# Designing a minibinder for an actinomycete hydrolase

The target is a cytosine/adenosine deaminase-related metal-dependent hydrolase from Actinomycetes.

Target sequence: MDGKPITITLSADQALVLSDWLERLEADTALRRVVDDPAVWSALHTIGGTLDKSLTLIFSADYTDRLASARERLIEALGGFDPDTGEGSQV

Starting binder, 91 residues: SSISAEERLEKLREVEREMKALARIVEESKGRLSKEDILDARDELINKGKEVNKLIKDIDGIDFYNIMREIRKAYRELVELLVKLIKEIYQ

Predicted starting complex, target first:
């Protein structure tokens, strides 16, 4: 009946990359159209707003460098996953 | 702070307007700006971002999501302009 909230834990790197992607999702008309369900936008806004409050470095002078480094660490951890094919490099 | 959510939202709208005003000044003055002027504008923009971080701690809802989208857009556009101007000075 009554569902308690679900907590999801992201690393700082994951939070930063997701926050940046959500920013681009909201700004780009073509990307916004992929999310064609208003109910899903409720969750995305909650996630984005929570990340905005948690990630004070969004407005830092070194944001771009921090984002690039976070991206590189996450991609390395995935072993070269290619989102266009859904395949990761097998080593 | 003890200020209400509506007051925080209004202050966020003021910050957005201030970021856009700074961008207009920089754009209208490009070609006449010294390196020091450009770095000062960057520092002012970063300080406005710090003000945003303080204001958003205790607000939520659709008006918050909307103003944050506009603030992030204004911030990114001005950062891109300032980076371009720095590169042009050092060419």
């Amino acid at each position: 009946m009554d569902g308690k909230p679900i907590t999801i834990t992201l690393s700082a790197d994951q939070a930063l990359v997701l926050s940046d992607w959500l920013e681009r999702l909201e700004a780009d008309t073509a990307l916004r159209r992929v999310v064609d369900d208003p109910a899903v936008w409720s969750a995305l806004h909650t996630i984005g707003g929570t990340l905005d409050k948690s990630l004070t470095l969004i407005f830092s002078a070194d944001y771009t460098d921090r984002l690039a480094s976070a991206r590189e660490r996450l991609i390395e951890a995935l072993g070269g996953f290619d989102p266009d094919t859904g395949e990761g490099s097998q080593v | 702070s003890s200020i209400s959510a509506e007051e925080r939202l209004e202050k966020l709208r003021e910050v957005e307007r201030e970021m856009k005003a700074l961008a207009r000044i920089v754009e209208e003055s490009k070609g006449r700006l010294s390196k020091e002027d450009i770095l000062d504008a960057r520092d002012e923009l970063i300080n406005k971002g710090k003000e945003v971080n303080k204001l958003i701690k205790d607000i939520d809802g659709i008006d918050f999501y909307n103003i944050m989208r506009e603030i992030r857009k204004a911030y990114r556009e001005l950062v891109e302009l300032l980076v371009k101007l720095i590169k042009e000075i050092y060419q």

The site on the target is mostly helical. It offers acidic side chains (D20, E23, E26, D52), a shallow stretch around H45, G48 and G49, a basic K53, and a loop carrying F59, S60 and A61. The binder faces it with helices 2 and 3 and the loop between them.

All structures here, and all verdicts on whether a mutation helps, harms or leaves binding alone, come from computation rather than experiment. Each step mutates the working design, the best binder so far, and is compared with it.

## Step 1: Y65L/R72Q

Y65L/R72Q is predicted to weaken binding greatly and is discarded. On binder helix 3, Y65 rests against target H45 and G49, while R72 forms salt bridges with target E23 and D52. Glutamine lacks the charge for those bridges, a plausible cause, but the variant cannot be placed reliably and either mutation could be responsible.

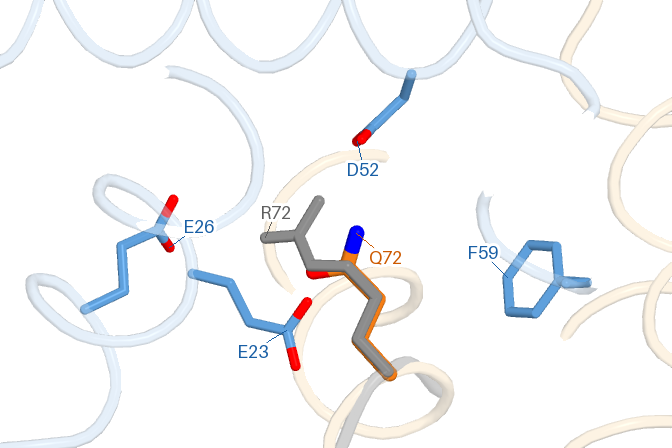
R72Q overlaid on the earlier pose near target E23, E26, D52 and F59, with the old side chain gray, the new orange and target residues blue. Only one of the repeated predictions is pictured each time, with dashes for its possible hydrogen bonds; a bond that most other predictions lack is treated as absent in the text.

## Step 2: N53L/Y65T/R76F

N53L/Y65T/R76F is expected to give a weaker binder, so the starting design stays. Binder N53, on helix 2, hydrogen-bonds to the backbone of target T56. Binder R76, on helix 3, pairs with target E23 and bonds to Y63 and the I58 backbone. Leucine and phenylalanine side chains can make none of these bonds, and threonine offers less surface than tyrosine. How the variant docks is uncertain.

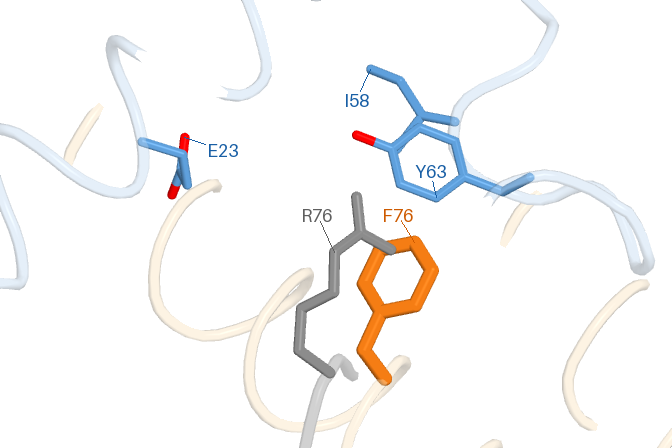
R76F beside target E23, I58 and Y63.

## Step 3: K50H/N53Q/V79N

K50H/N53Q/V79N is computed to be favorable and becomes the working design. On helix 3, V79 has no lasting contact, whereas N79 meets target A61 and hydrogen-bonds to its backbone. Binder Q53 trades target T56 for F59, and position 50 stays uninvolved. The new grip on the target loop may outweigh the loss of binder R76's bond to target I58.

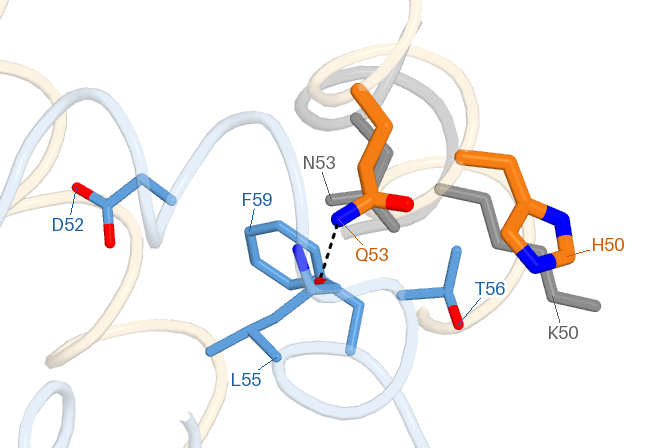
N53Q and K50H with target D52, L55, T56 and F59.

## Step 4: Q53N/I56S/R76K

Q53N/I56S/R76K is far inferior by the score and is dropped. It shortens the binder's reach toward target F59 and removes I56, which lies against target D52 and K53. Lysine keeps the charge of binder R76 but may be unable to engage target D20, E23 and Y63 together. Without a dependable model of the complex, this remains conjecture.

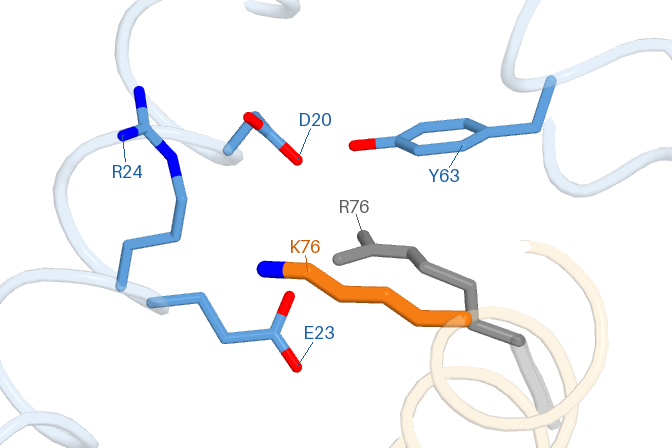
R76K among target D20, E23, R24 and Y63.

## Step 5: F64M/Y75A/E80Y

F64M/Y75A/E80Y is predicted to be deleterious and is not kept. Binder M64 retains target K53 but loses G49. Binder A75 touches target I58 and F59 but lacks tyrosine's ring and its bond to the F59 backbone, while position 80 only grazes target T64 either way. Neighboring contacts also shift, but lost aromatic surface may contribute.

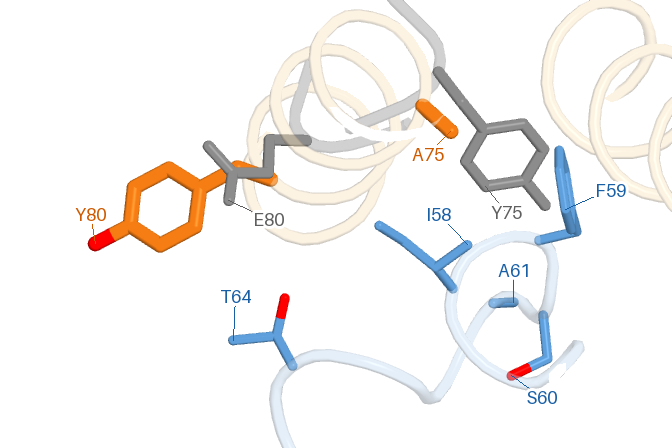
Y75A and E80Y near target I58, F59, S60, A61 and T64.

## Step 6: G49N/I56G/F64H

A much weaker binder is expected from G49N/I56G/F64H, which is set aside. The mutations replace the hydrophobic binder side chains covering target G49, D52 and K53, and enlarge a binder glycine near target F59. Glycine at 56 may also loosen helix 2, though no trustworthy docking emerges to support this.

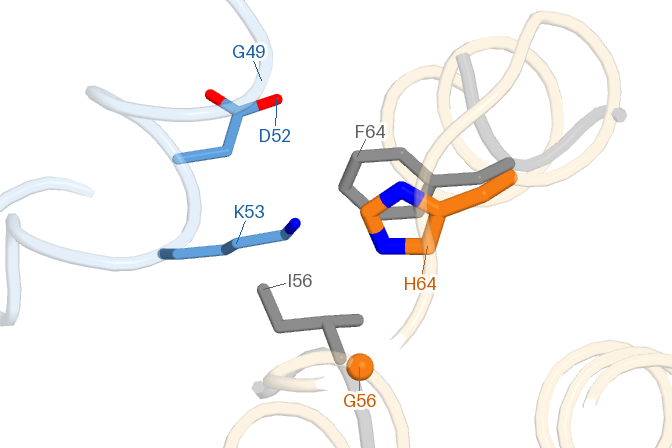
F64H and I56G opposite target G49, D52 and K53.

## Step 7: I56V/Y65I/N79H

I56V/Y65I/N79H is computed to be unfavorable, and the working design stands. Binder H79 loses the hold on target A61, and V56 only brushes target K53. Binder I65 spreads onto target T46 and K53, and binder H50 and D60 gain polar partners. New contacts, it seems, need not compensate for those given up.

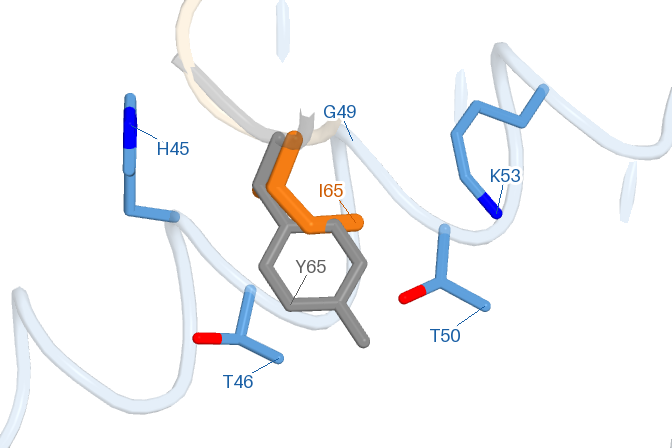
Y65I, with the old binder overlaid on the new pose, near target H45, T46, G49 and K53.

## Step 8: R69K/R76F/E80P

R69K/R76F/E80P is predicted to weaken binding sharply and is rejected. In the working design, R69 pairs with target E26, and R76 with target D20 and E23. Phenylalanine cannot form salt bridges, and proline may distort helix 3. The variant's placement is too doubtful to separate these effects.

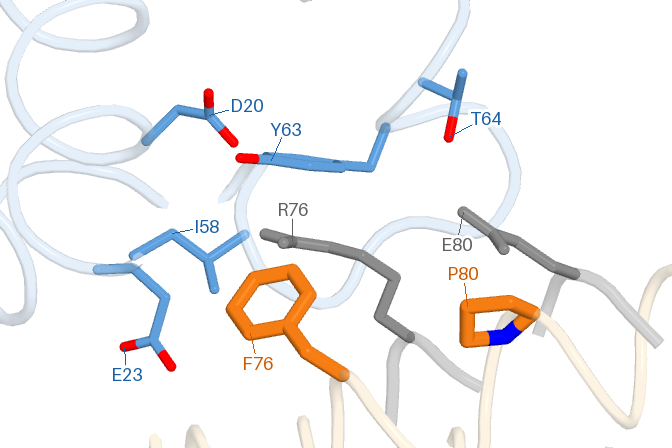
R76F and E80P with target D20, E23, Y63 and T64.

## Step 9: I56A/V83Q

I56A/V83Q is predicted to strengthen binding, and both mutations carry forward. Binder A56 gives up most of isoleucine's contact with target D52 and K53, while Q83 on helix 3 settles against target A61. Binder Q53 gains a bond to the target backbone at D52, and N79 gains one at S60. A small, helix-favoring alanine may let the binder seat better, although its effect is not isolated.

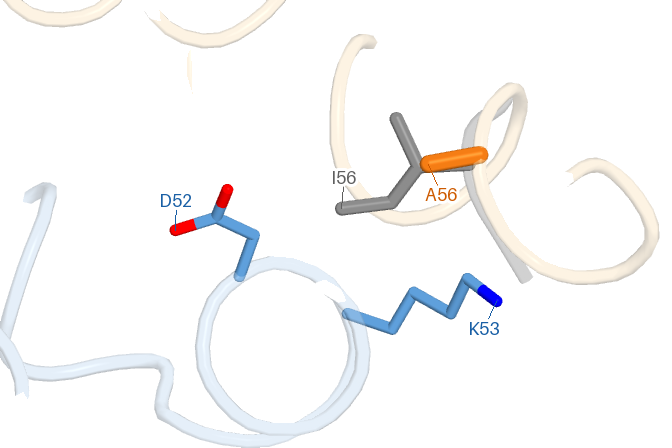
I56A beside target D52 and K53.

## Step 10: Q53N/Y65L/N79L

By the score, Q53N/Y65L/N79L is far inferior, so it is dropped. Binder Q53 bonds to the target backbone at D52 and L55, whereas the shorter asparagine merely touches target T56. Binder L79 still meets target A61 but loses the backbone bonds to S60 and A61, and L65 shifts from target H45 to G49. This suggests that packing alone cannot replace well-placed amides.

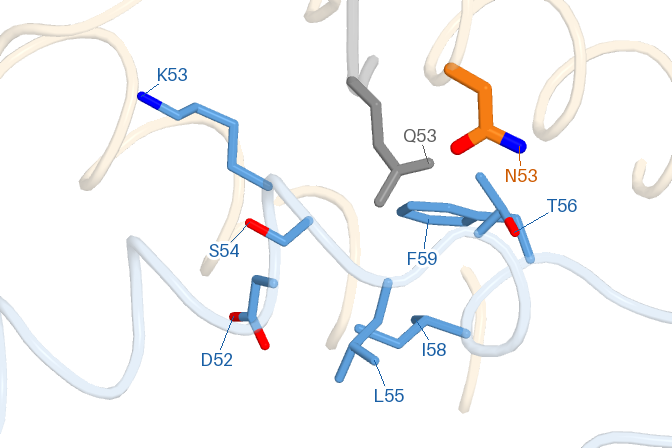
Q53N near target D52, L55, T56 and F59.

## Step 11: Y65F/Y75S/R76M

Y65F/Y75S/R76M is predicted to be strongly deleterious and is discarded. The binder loses the hydroxyl of Y65 near target H45, the ring that covers target F59, and the charge of R76 that pairs with target E23. The last two seem the likelier causes, but the modelled arrangement is unreliable.

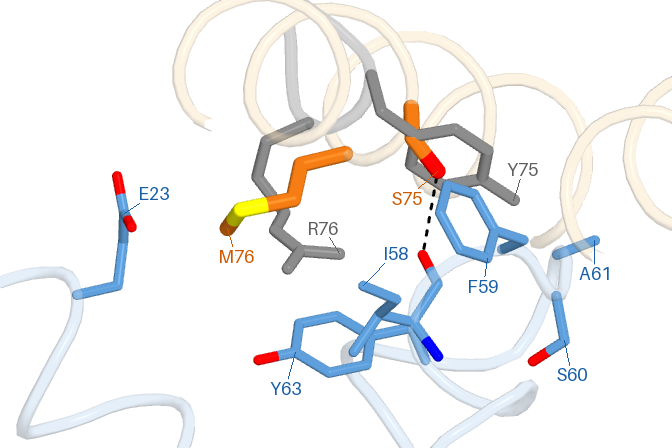
Y75S and R76M with target E23, I58, F59 and Y63.

## Step 12: V52L/R69A/N79P

V52L/R69A/N79P is computed to be highly unfavorable and goes no further. On helix 2, L52 loses valine's contact with target F59. Binder A69 forfeits the salt bridge to target E26, and P79 releases target S60 and A61 and may kink helix 3. Fresh contacts from binder I46 and H50 apparently fall short of making up for this.

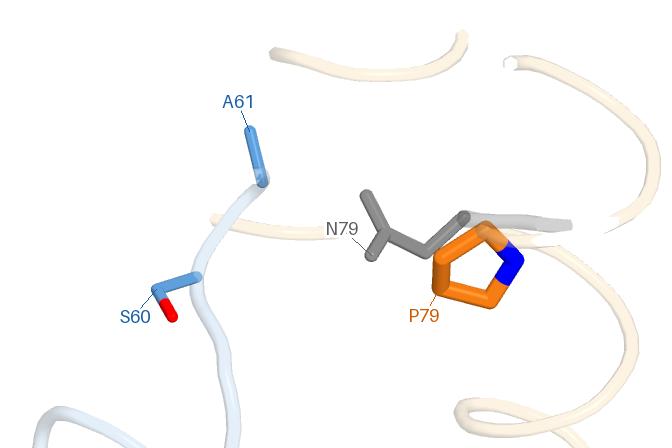
N79P beside target S60 and A61.

## Step 13: I46V/I59E/Y75F

I46V/I59E/Y75F is expected to be a stronger binder and becomes the working design. Binder F75 loses the hydrogen bond to target F59 but lies against both F59 and S60, so the hydroxyl appears dispensable. Binder V46 still meets target A61. In the binder's loop, E59 keeps its backbone bond to target K53, and D60 gains a salt bridge to that lysine. A more acidic loop may suit this spot, though no single mutation can take the credit.

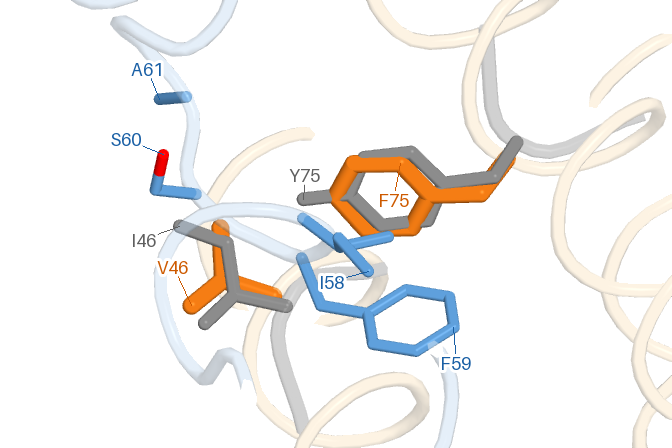
Y75F and I46V against target I58, F59, S60 and A61.

## Step 14: N66F/L78F

N66F/L78F is predicted to be neutral and is not adopted. Neither helix 3 position has a persistent target contact beforehand. Afterward, binder F66 only skims target E26 and H45 and F78 remains uninvolved, so the rings probably bury little target surface.

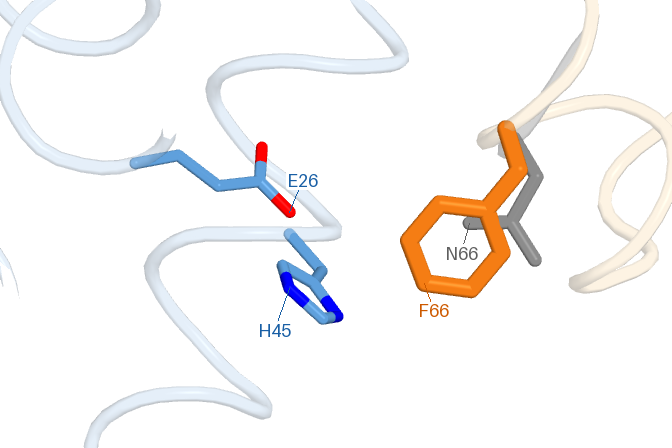
N66F near target E26 and H45.

## Step 15: Y65W/Q83W

Y65W/Q83W is predicted to weaken binding considerably and is rejected. Binder Y65 now hydrogen-bonds to target E26 and rests on H45 and G49, while tryptophan makes only glancing contact there. Binder position 83 goes from brushing target A61 to brushing target D65, and binder D60 loses its bridge to target K53. The bulky indoles may fit this surface poorly.

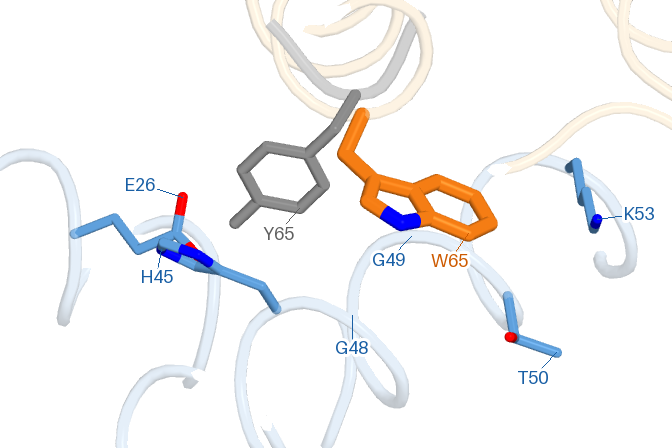
Y65W facing target E26, H45, G49 and K53.

## Step 16: D40K/N66F

D40K/N66F leaves predicted binding about the same, and the working design stays. Position 40 on helix 2 makes no stable target contact with either charge, which may explain why the reversal is tolerated. Binder F66 again just grazes target E26 and H45.

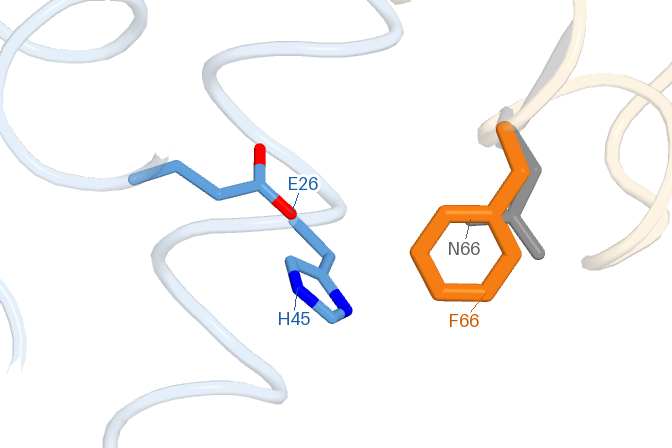
N66F alongside target E26 and H45.

## Step 17: M19I/N66F/L82M

M19I/N66F/L82M is roughly equivalent by the score and is not carried forward. Binder positions 19, on helix 1, and 82, on helix 3, stay out of the interface, and F66 remains marginal. Binder Q83 gains a bond to the backbone of target A61, with no evident benefit.

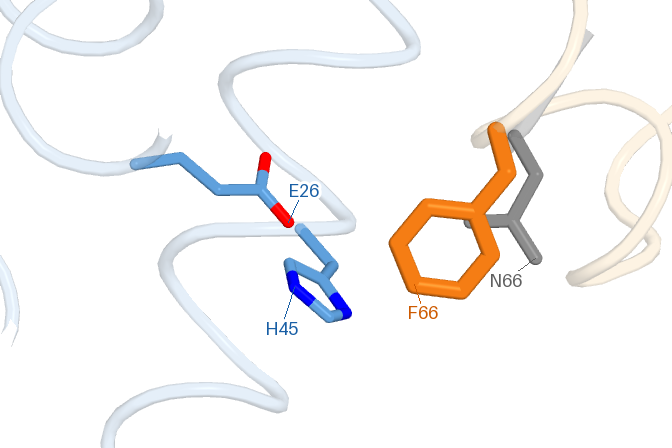
N66F with target E26 and H45.

## The resulting design

The best design is the one from step 13, which carries I46V/K50H/N53Q/I56A/I59E/Y75F/V79N/V83Q. It is expected to be a much stronger binder than the starting design, and its interface is modelled with confidence.

Final sequence: SSISAEERLEKLREVEREMKALARIVEESKGRLSKEDILDARDELVNKGHEVQKLAKDEDGIDFYNIMREIRKAFRELNELLQKLIKEIYQ

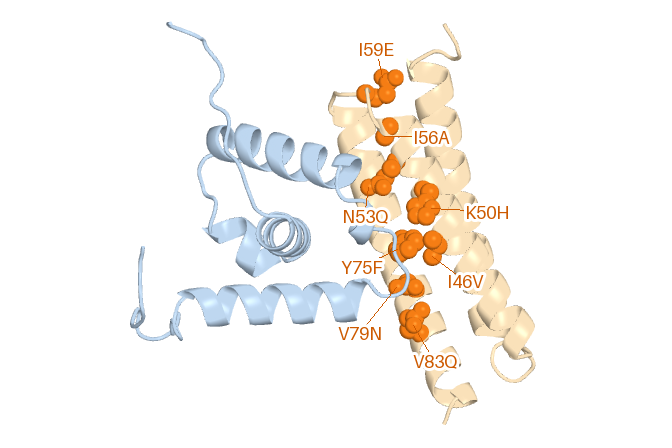
The whole final complex, with the target pale blue, the binder pale orange and side chains that differ from the start as orange spheres.

## What this target wants from a binder

Because mutations come in groups, preferences at single positions are inferences. The predictions favor arginines at binder positions 69, 72 and 76, facing target E23, E26 and D52. They also favor amides that reach the target backbone: glutamine at 53 for target D52 and L55, and asparagine at 79 for target A61.

Target F59 is best served by hydrophobic cover from binder I71 and an aromatic ring at 75. Around target K53, the favored binder has alanine at 56 and an acidic loop at 59 and 60. Binder Y65 suits the patch formed by target E26, H45 and G49, and every variant replacing it fares worse.

The predictions argue against replacing the arginines or amides, shrinking position 75, and putting proline or glycine into the contacting helices. The changes tried at binder positions 19, 40, 66, 78 and 82 make little computed difference.